The target was a lyase protein from Archangiaceae.

Target sequence: MTLSAEKLLAIANNYWDSSKDFYLRQETSPRTERLQATWTRELENVERWWSFRDDLQHSLPGFELKLMGSTADAGFRLIAYPILCTQLPRYNWSIVGCISILAPVYTVYAVEYDHTDGKRSQFKAIFEPTRPGMDFPVRVISRKIEETFGFSAVPSDIARTPIPLFVESKEPPHTTLFDALFTSEPASIP

Starting nanobody (VHH), numbered sequentially rather than by an antibody scheme: QVQLQESGGGLVQAGGSLRLSCAASGRTVSRLALGWFRQAPGKEREFVAAIAWSGGYTNYADSVKGRFTISRDNAKNTVYLQMNSLKPEDTAVYYCAASFNFLDPNEFDYWGQGTQVTVSS

Folding the sequences together gives this model.
């Protein structure tokens, strides 16, 4: 499939509404039902996702992977946390691979955070993960997704395209293709 | 921030039924899976059941499968645990818990105060 903002929007438009009318009337829209049905199918085959996490884990020494699924999202997330063996980490980021359940696309981004008393806080999404040390996990995650699923990476400029859809708490003009195809809260990780 | 309030605990005879409720509030409740855990005296807390907030997907511990049913009411932001065919070994403090990750029942980040369930012979 040739990736374009127009083609991806046409896909997203099947799953998200262009108004709040159903929400305000406390009704489930046909688009919401389609999203829920898609999640139901994916969760019925969730063993494929655990198998992928385990396979990816073997290719990422120095990282611990978590598989994350929130049915408010439009994709599964693979979160690679750096492992520190001997010292308190000054690594303040994790790499996230997000694989859409709506279209054959993925994205890889980073989440930055602070460490306070052994807890992470102040989470911030970084959509161009180019800092030192990020290249290896970004490259491995991207290759494994492409090898396993045959999916295409969405370029950052396409992903950030504003769209006229309501996605969870996001609304136009702030809603983007990223929100609709992956997650409207990219910084929300464990 | 997420706040969880359990209710519905109490004393019930073996073979009886009880329904627990968990009301969730906060800015991100629509993104959270809700679940139930229990802890008997002298034992570690164990997973009971979880439900995805928006998708209706459920997961149960083997020890309660077929006897317990988790459900939700979106209008009230409330999750229920219907407990049928109760046994004395179900006696425990039951905790409502919430997670960003429905897929791993051991990764719950937010916890309620607990409600006591006592099943007598």
């Amino acid at each position: 499939m040739t990736l374009s903002a127009e083609k991806l929007l046409a896909i997203a438009n099947n799953y998200w509404d262009s108004s709040k009318d159903f929400y305000l009337r406390q009704e489930t829209s046909p688009r919401t039902e389609r999203l829920q049905a898609t999640w139901t199918r994916e969760l019925e085959n969730v063993e494929r996702w655990w198998s992928f996490r385990d396979d990816l884990q073997h290719s990422l020494p120095g990282f611990e992977l978590k598989l994350m699924g929130s049915t408010a999202d439009a994709g599964f997330r693979l979160i690679a946390y750096p492992i520190l063996c001997t010292q308190l980490p000054r690594y303040n980021w994790s790499i996230v691979g997000c694989i859409s359940i709506l279209a054959p696309v993925y994205t890889v981004y980073a989440v930055e955070y602070d460490h306070t008393d052994g807890k992470r806080s102040q989470f911030k999404a970084i959509f161009e993960p180019t800092r030192p040390g990020m290249d290896f996990p970004v490259r491995v995650i991207s290759r494994k997704i492409e090898e396993t699923f045959g999916f295409s990476a969405v370029p950052s400029d396409i992903a950030r395209t504003p769209i006229p859809l309501f996605v969870e708490s996001k609304e136009p003009p702030h809603t983007t293709l990223f929100d609709a195809l992956f997650t409207s809260e990219p910084a929300s990780i464990p | 921030q997420v706040q969880l309030q359990e209710s519905g605990g109490g004393l019930v005879q073996a073979g009886g039924s009880l329904r627990l409720s968990c009301a969730a509030s906060g800015r991100t409740v629509s993104r959270l899976a809700l679940g139930w855990f229990r802890q008997a005296p002298g034992k570690e807390r164990e997973f009971v059941a979880a439900i995805a907030w928006s998708g209706g997907y459920t997961n149960y511990a083997d020890s309660v499968k077929g006897r317990f049913t988790i459900s939700r009411d979106n209008a009230k932001n409330t999750v229920y645990l219907q407990m049928n065919s109760l046994k004395p070994e179900d006696t425990a403090v039951y905790y409502c818990a919430a997670s960003f990750n429905f897929l791993d029942p051991n990764e719950f980040d937010y916890w309620g105060q607990g409600t006591q369930v006592t099943v007598s012979s």

All structures and binding outcomes were computed, and none was measured.

## Mutant 1: R31E/Y57V/L103V

R31E/Y57V/L103V weakened predicted affinity relative to the starting design, which remained the incumbent (the best design so far). The mutations reversed a charge in CDR1, removed an aromatic ring from CDR2 and shortened a hydrophobic side chain in CDR3. Neither design could be placed reliably on the target, so contacts offered no explanation.

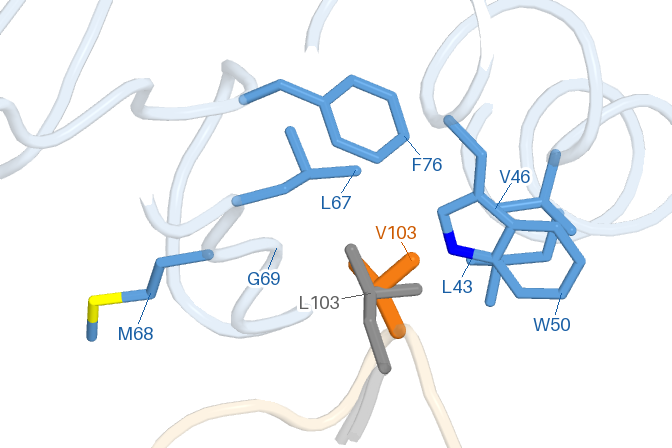
Binder mutation L103V near target L43, W50, L67 and F76, with the old side chain gray, the new one orange and target residues blue. The close-ups each come from a single predicted structure, whose polar contacts are dashed; the text goes by what most predictions agree on, which may be fewer bonds.

## Mutant 2: Y57A

The effect of Y57A was a looser predicted hold on the target. The binding mode was again uncertain, but this single mutation suggested that the ring or hydroxyl of the CDR2 tyrosine supplied something that a methyl group could not.

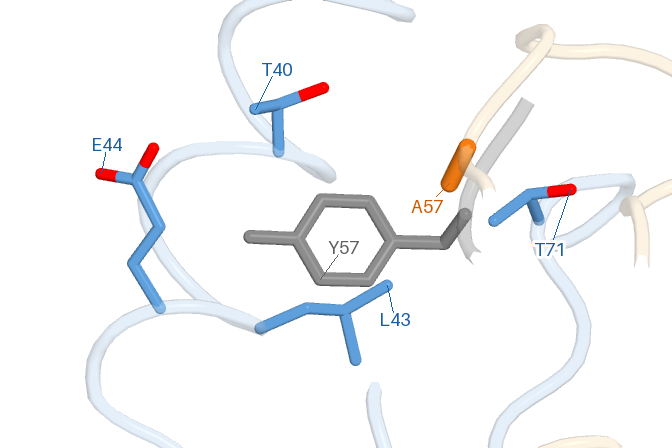
Y57A with target T40, L43, E44 and T71.

## Mutant 3: N101F

Placed in the incumbent, N101F appeared favorable to predicted binding. The nanobody now adopted a well-defined pose, with F101 in CDR3 resting against target W50, L67, M68, G69 and F76. An aromatic ring suited this largely hydrophobic patch, and covering it probably helped to anchor the loop. N101F was carried forward.

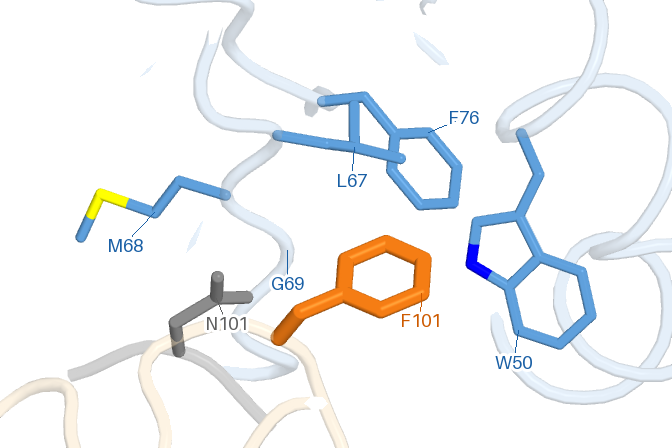
N101F with target W50, L67, M68, G69 and F76.

## Mutant 4: S54N/F100R/E107D

S54N/F100R/E107D was predicted to bind far more loosely than the incumbent. Binder S54 in CDR2 had hydrogen-bonded to target T71. In CDR3, F100 had lain against target M68 and P190 and paired its backbone with that of target G69, while binder E107 had grazed target W50. The mutant had no dependable pose. Loss of the F100 ring was a plausible cost in this background, but its contribution was not isolated.

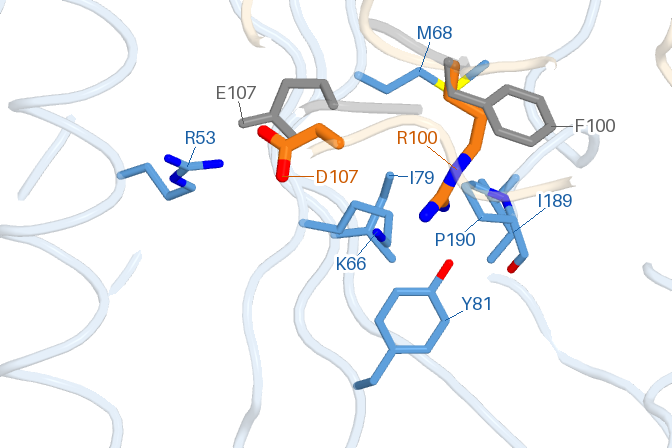
F100R and E107D laid onto the incumbent's pose, with target R53, K66, M68 and P190.

## Mutant 5: A52S

A52S destabilized the modelled complex. Binder A52 in CDR2 had made only marginal contact with target T71, yet adding a hydroxyl left the pose unresolved. So slight a contact did not explain the result.

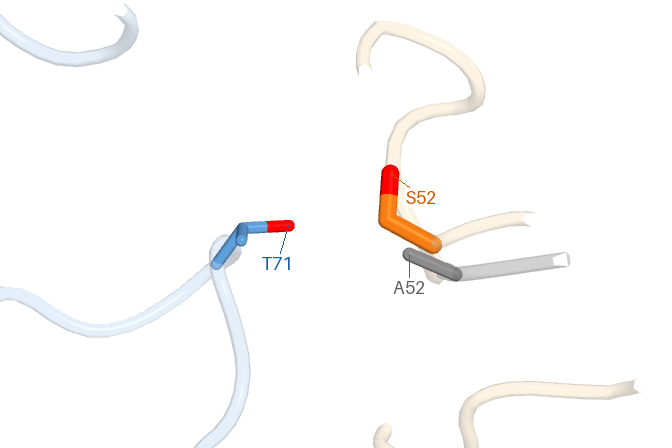
A52S with target T71.

## Mutant 6: R31N/Y57R/F101M

R31N/Y57R/F101M greatly weakened predicted affinity. Binder R31 had formed salt bridges with target D73 and E185 and a hydrogen bond to target S184. Binder Y57 had hydrogen-bonded to target T40 and the Q36 backbone. The mutant gave up the charge at 31, the phenol at 57 and the ring covering the hydrophobic patch, and could not be positioned with confidence. Any of these losses could have contributed.

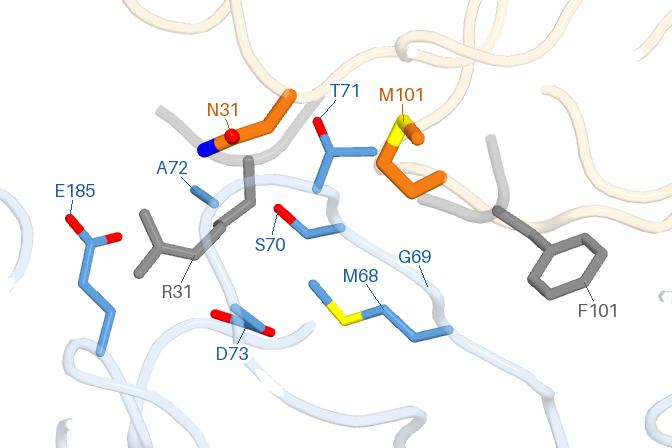
R31N and F101M with target M68, G69, D73 and E185.

## Mutant 7: T28S/F100I/F102Y

With T28S/F100I/F102Y, the predicted hold on the target became much looser. Binder T28 in CDR1 had touched target S188. Binder F102 had packed against target L43 and T71 and, like F100, shared a backbone hydrogen bond with target G69. No reliable pose remained. A β-branched residue at 100 or an added hydroxyl at 102 may have disturbed the fit of CDR3, although neither was tested alone.

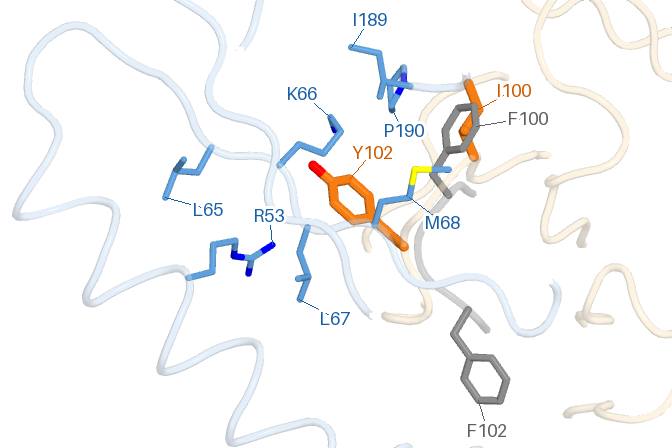
F102Y and F100I laid onto the incumbent's pose, with target K66, L67, M68 and P190.

## Mutant 8: R27F/R31W/F102W

In the incumbent, R27F/R31W/F102W appeared strongly unfavorable to predicted binding. Binder R27 in CDR1 had contacted target F123 and hydrogen-bonded to the backbone of target A187. Phenylalanine could not donate that bond, tryptophan at 31 could not form salt bridges, and tryptophan at 102 needed more room. The mutant's placement was uncertain, leaving these possible causes unresolved.

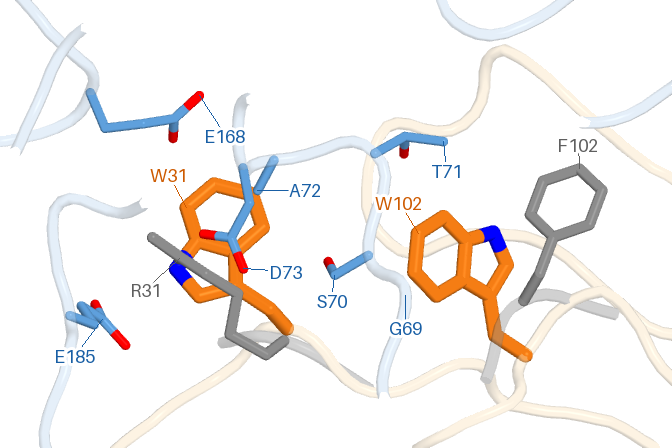
R31W and F102W laid onto the incumbent's pose, with target G69, T71, D73 and E185.

## Mutant 9: Y110R

Y110R greatly destabilized the modelled complex. Binder Y110, at the end of CDR3, had only brushed target P190, so its contacts did not account for the loss of a defined pose. The tyrosine may instead have supported the shape of the loop.

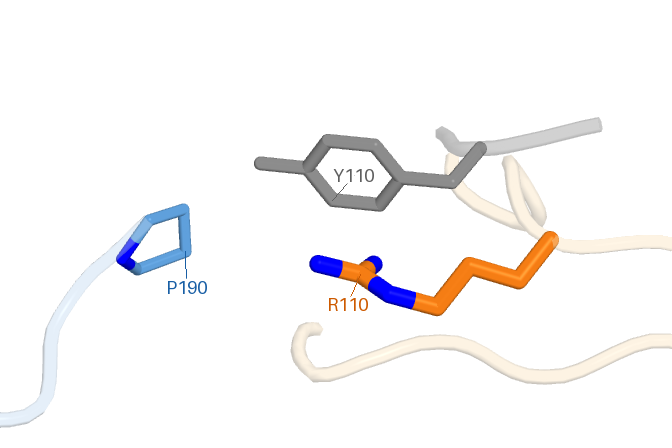
Y110R with target P190.

## Mutant 10: W53H/Y57N/F100Q

W53H/Y57N/F100Q sharply lowered predicted affinity. Binder W53 in CDR2 had rested on target A72, Y57 on target T40 and T71, and F100 on target M68 and P190. With smaller, more polar residues replacing these aromatics, no convincing pose emerged. Reduced nonpolar packing was a likely cause, but it could not be assigned to one position.

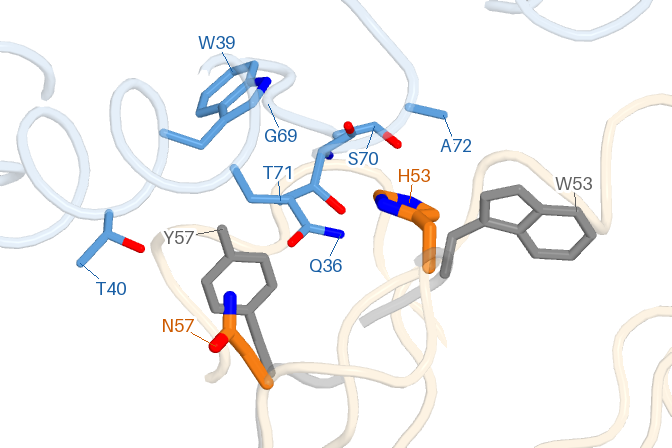
Y57N and W53H laid onto the incumbent's pose, with target Q36, T40, T71 and A72.

## Mutant 11: A52S/G55I/F101N

The effect of A52S/G55I/F101N was a far tighter predicted hold, and this mutant became the incumbent. Binder S52 hydrogen-bonded to target T71, and I55 packed against target Q36, W39 and T71, where glycine had scarcely reached Q36. The restored binder N101 exchanged broad hydrophobic contact for hydrogen bonds to the backbone of target L67 and G69, while still touching M68.

The pose also shifted. Binder S54 gained contact with target A72, binder S30 switched its hydrogen bond from target E185 to E168, and binder R27 and T28 lost their packing against target F123 and S188. Since A52S alone had been unfavorable and F101N undid an earlier gain, the mutations probably depended on context, perhaps through a pose that accommodated them together.

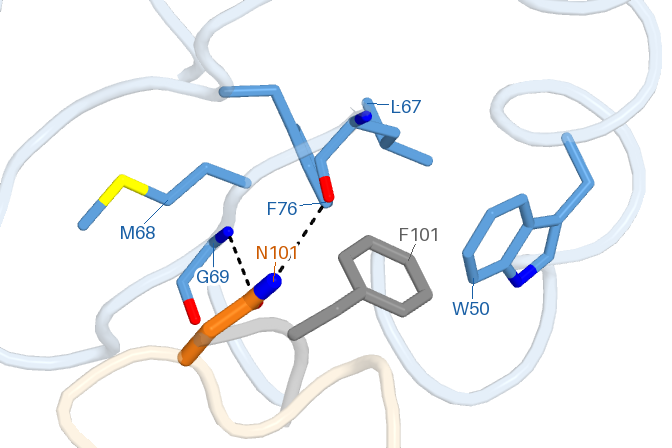
F101N with target W50, L67, M68, G69 and F76.

## Mutant 12: S30T/W53Y/I55R

S30T/W53Y/I55R was expected to bind much more loosely than the incumbent. Binder T30 lacked the hydrogen bond to target E168, and R55 only skimmed target Q36, forfeiting the packing made by isoleucine. The pose moved, and the binder's S54 side chain lost its hydrogen bonds to target T71 and A72. New contacts, including binder Y53 against target A72 and binder L103 against target V46, evidently did not compensate.

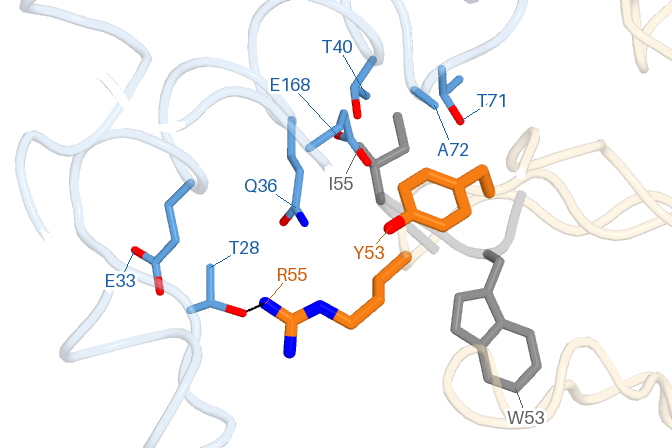
I55R and W53Y with target Q36, T40, T71 and A72.

## Mutant 13: I55S

Introduced alone, I55S appeared unfavorable to predicted binding. Serine kept the contact with target T71 but no longer reached the target's helical residues Q36 and W39. This suggested that the nonpolar bulk of binder I55 was useful because it spanned the gap between that helix and the T71 loop.

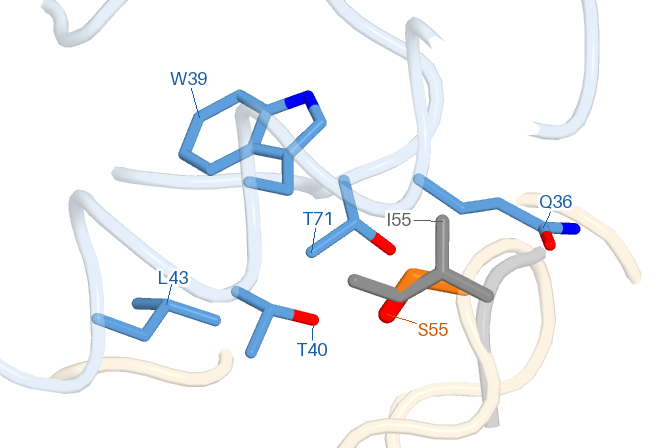
I55S with target Q36, W39, T40, L43 and T71.

## Mutant 14: S52V

S52V was predicted to bind more loosely than the incumbent. Valine had no hydroxyl for a hydrogen bond to target T71 and made only glancing contact with it. Elsewhere, binder R31 moved its salt bridge from target D73 to E168, binder S30 lost its bond to E168, and binder F102 gained packing against target W39 and G69. In this pose, position 52 seemed to favor a small polar side chain.

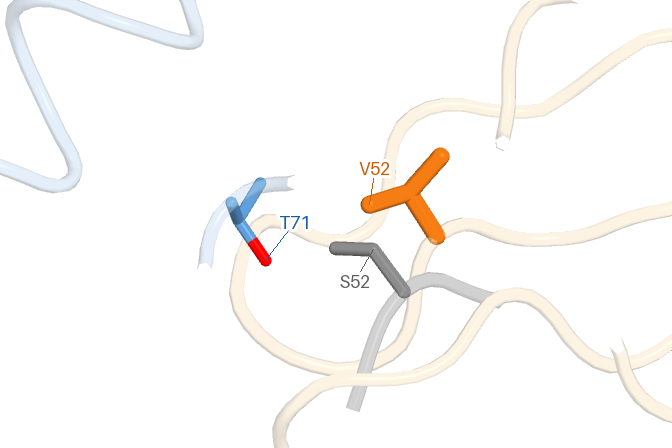
S52V with target T71.

## Mutant 15: R31S

R31S severely destabilized the modelled complex. Binder R31 had formed a salt bridge with target D73 and lain against target A72 and E185, whereas serine barely reached target S70 and A72. The length and positive charge of arginine apparently suited this acidic region well enough to outweigh any repulsion from nearby target R77. The earlier mutants that replaced R31 had also fared worse.

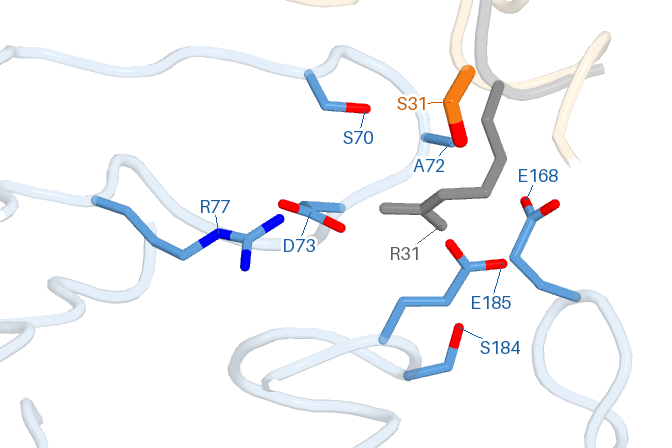
R31S with target S70, A72, D73, R77 and E185.

## Mutant 16: S52A/I55L/Y57R

S52A/I55L/Y57R greatly reduced predicted affinity, and the pose became indeterminate. Alanine at binder position 52 removed the hydroxyl that had bonded to target T71, and leucine altered the branching at 55. Arginine replaced binder Y57, which had lain along target T40, L43 and E44. Any attraction to E44 was apparently insufficient to offset these combined changes to CDR2.

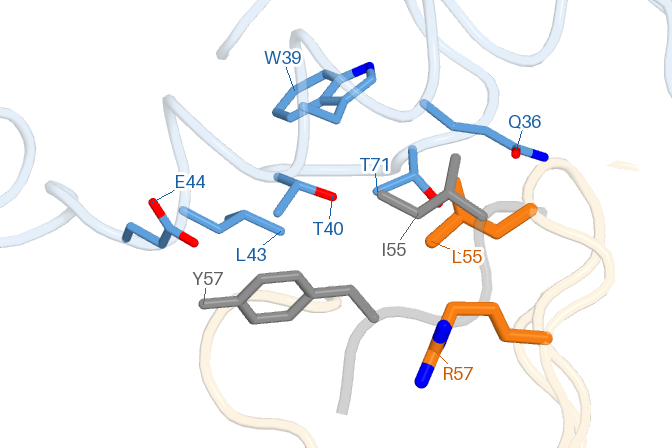
I55L and Y57R with target Q36, W39, T40, L43 and E44.

## Mutant 17: S54N/F100R/E107D

With S54N/F100R/E107D, the predicted hold became tighter, and all three mutations were carried forward. Binder N54 kept hydrogen bonds to target T71 and added one from its backbone to target Q36, while losing contact with target A72. Binder F100 had only grazed target M68, G69 and S70, whereas R100 hydrogen-bonded to target S188 and the I189 backbone. Binder D107 retained the salt bridge with target K66 and also touched target P190. Further salt bridges joined binder R31 to target E185 and binder D104 to target K66, although binder S30 lost its bond to target E168.

The same mutations had been strongly unfavorable in mutant 4. The intervening shift in pose probably explained the reversal, because it left F100 with little packing to lose and placed residue 107 beside target K66.

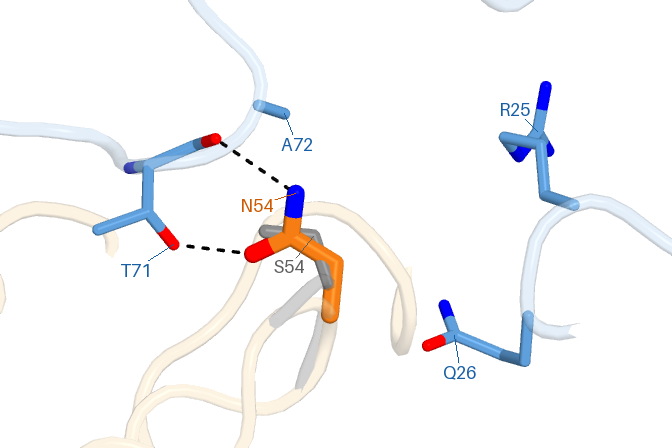
S54N with target R25, Q26, T71 and A72.

## Mutant 18: N101H/L103I/D107V

Placed in the incumbent, N101H/L103I/D107V appeared highly unfavorable to predicted binding. Binder H101 still touched target M68 but lacked the hydrogen bonds to the backbone of target L67 and G69. Binder V107 made no persistent contact, and target K66 lost its salt bridges to both 107 and binder D104. Hydrogen bonds from binder S52 to target T71 and from binder R100 to target I189 also disappeared. Binder I103 preserved leucine's contacts with target L67, M68, G69 and F76 and added W50, so the lost polar interactions were the likelier cause.

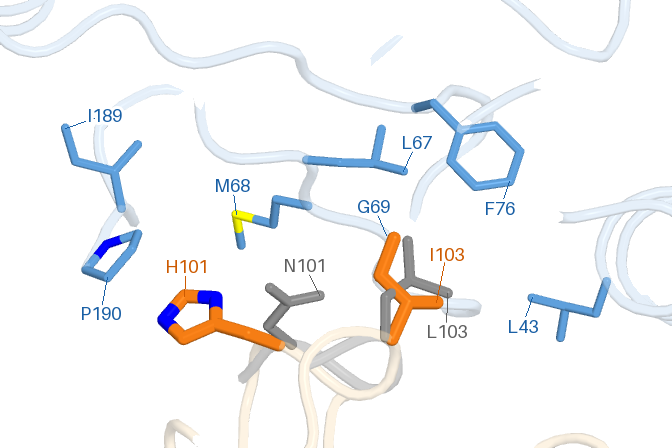
L103I and N101H with target L43, L67, M68, G69 and F76.

## Final design and target preferences

The best design was mutant 17, which differed from the start by A52S/S54N/G55I/F100R/E107D. It had a confidently modelled interface and was predicted to bind far better than the starting nanobody.

Final sequence: QVQLQESGGGLVQAGGSLRLSCAASGRTVSRLALGWFRQAPGKEREFVAAISWNIGYTNYADSVKGRFTISRDNAKNTVYLQMNSLKPEDTAVYYCAASRNFLDPNDFDYWGQGTQVTVSS

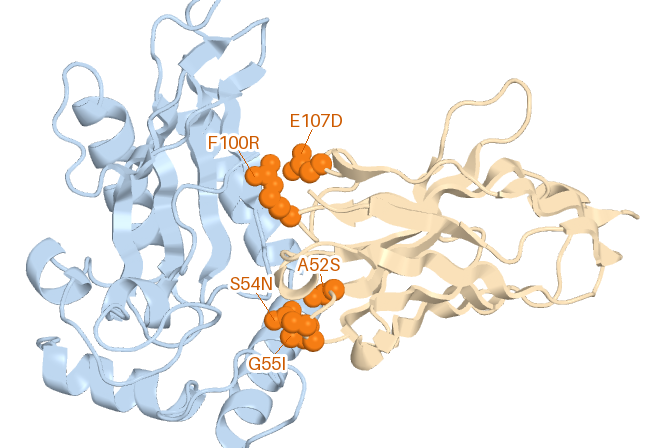
The final complex, with the target pale blue, the binder pale orange and side chains that differ from the start as orange spheres.

The predictions favored a binder that engaged target residues K66 to D73 and their surroundings with all three CDRs. Single mutations gave the clearest support to arginine at 31 for the acidic target residues D73 and E185, a small hydrogen-bonding serine at 52 for target T71, and a nonpolar isoleucine at 55 for target Q36 and W39. Tyrosine at 57 covered target T40, L43 and E44, and every mutant that replaced it fared worse.

Support for the other positions came from contacts and combined mutations. The favored binder offered N54 to target T71, R100 to target S188 and I189, and N101 to the backbone of target L67 and G69. Hydrophobic F102 and L103 covered target L43 and the patch around target F76, respectively, while acidic D104 and D107 paired with target K66.

The predictions disfavored removing R31 or Y57, valine at 52, a polar residue at 55 and, in the earlier pose, arginine at 110. They also disfavored a combination that stripped CDR3 of hydrogen bonds and salt bridges. Several preferences depended on the background, so mutations rejected in one modelled pose merited retesting once the pose had changed.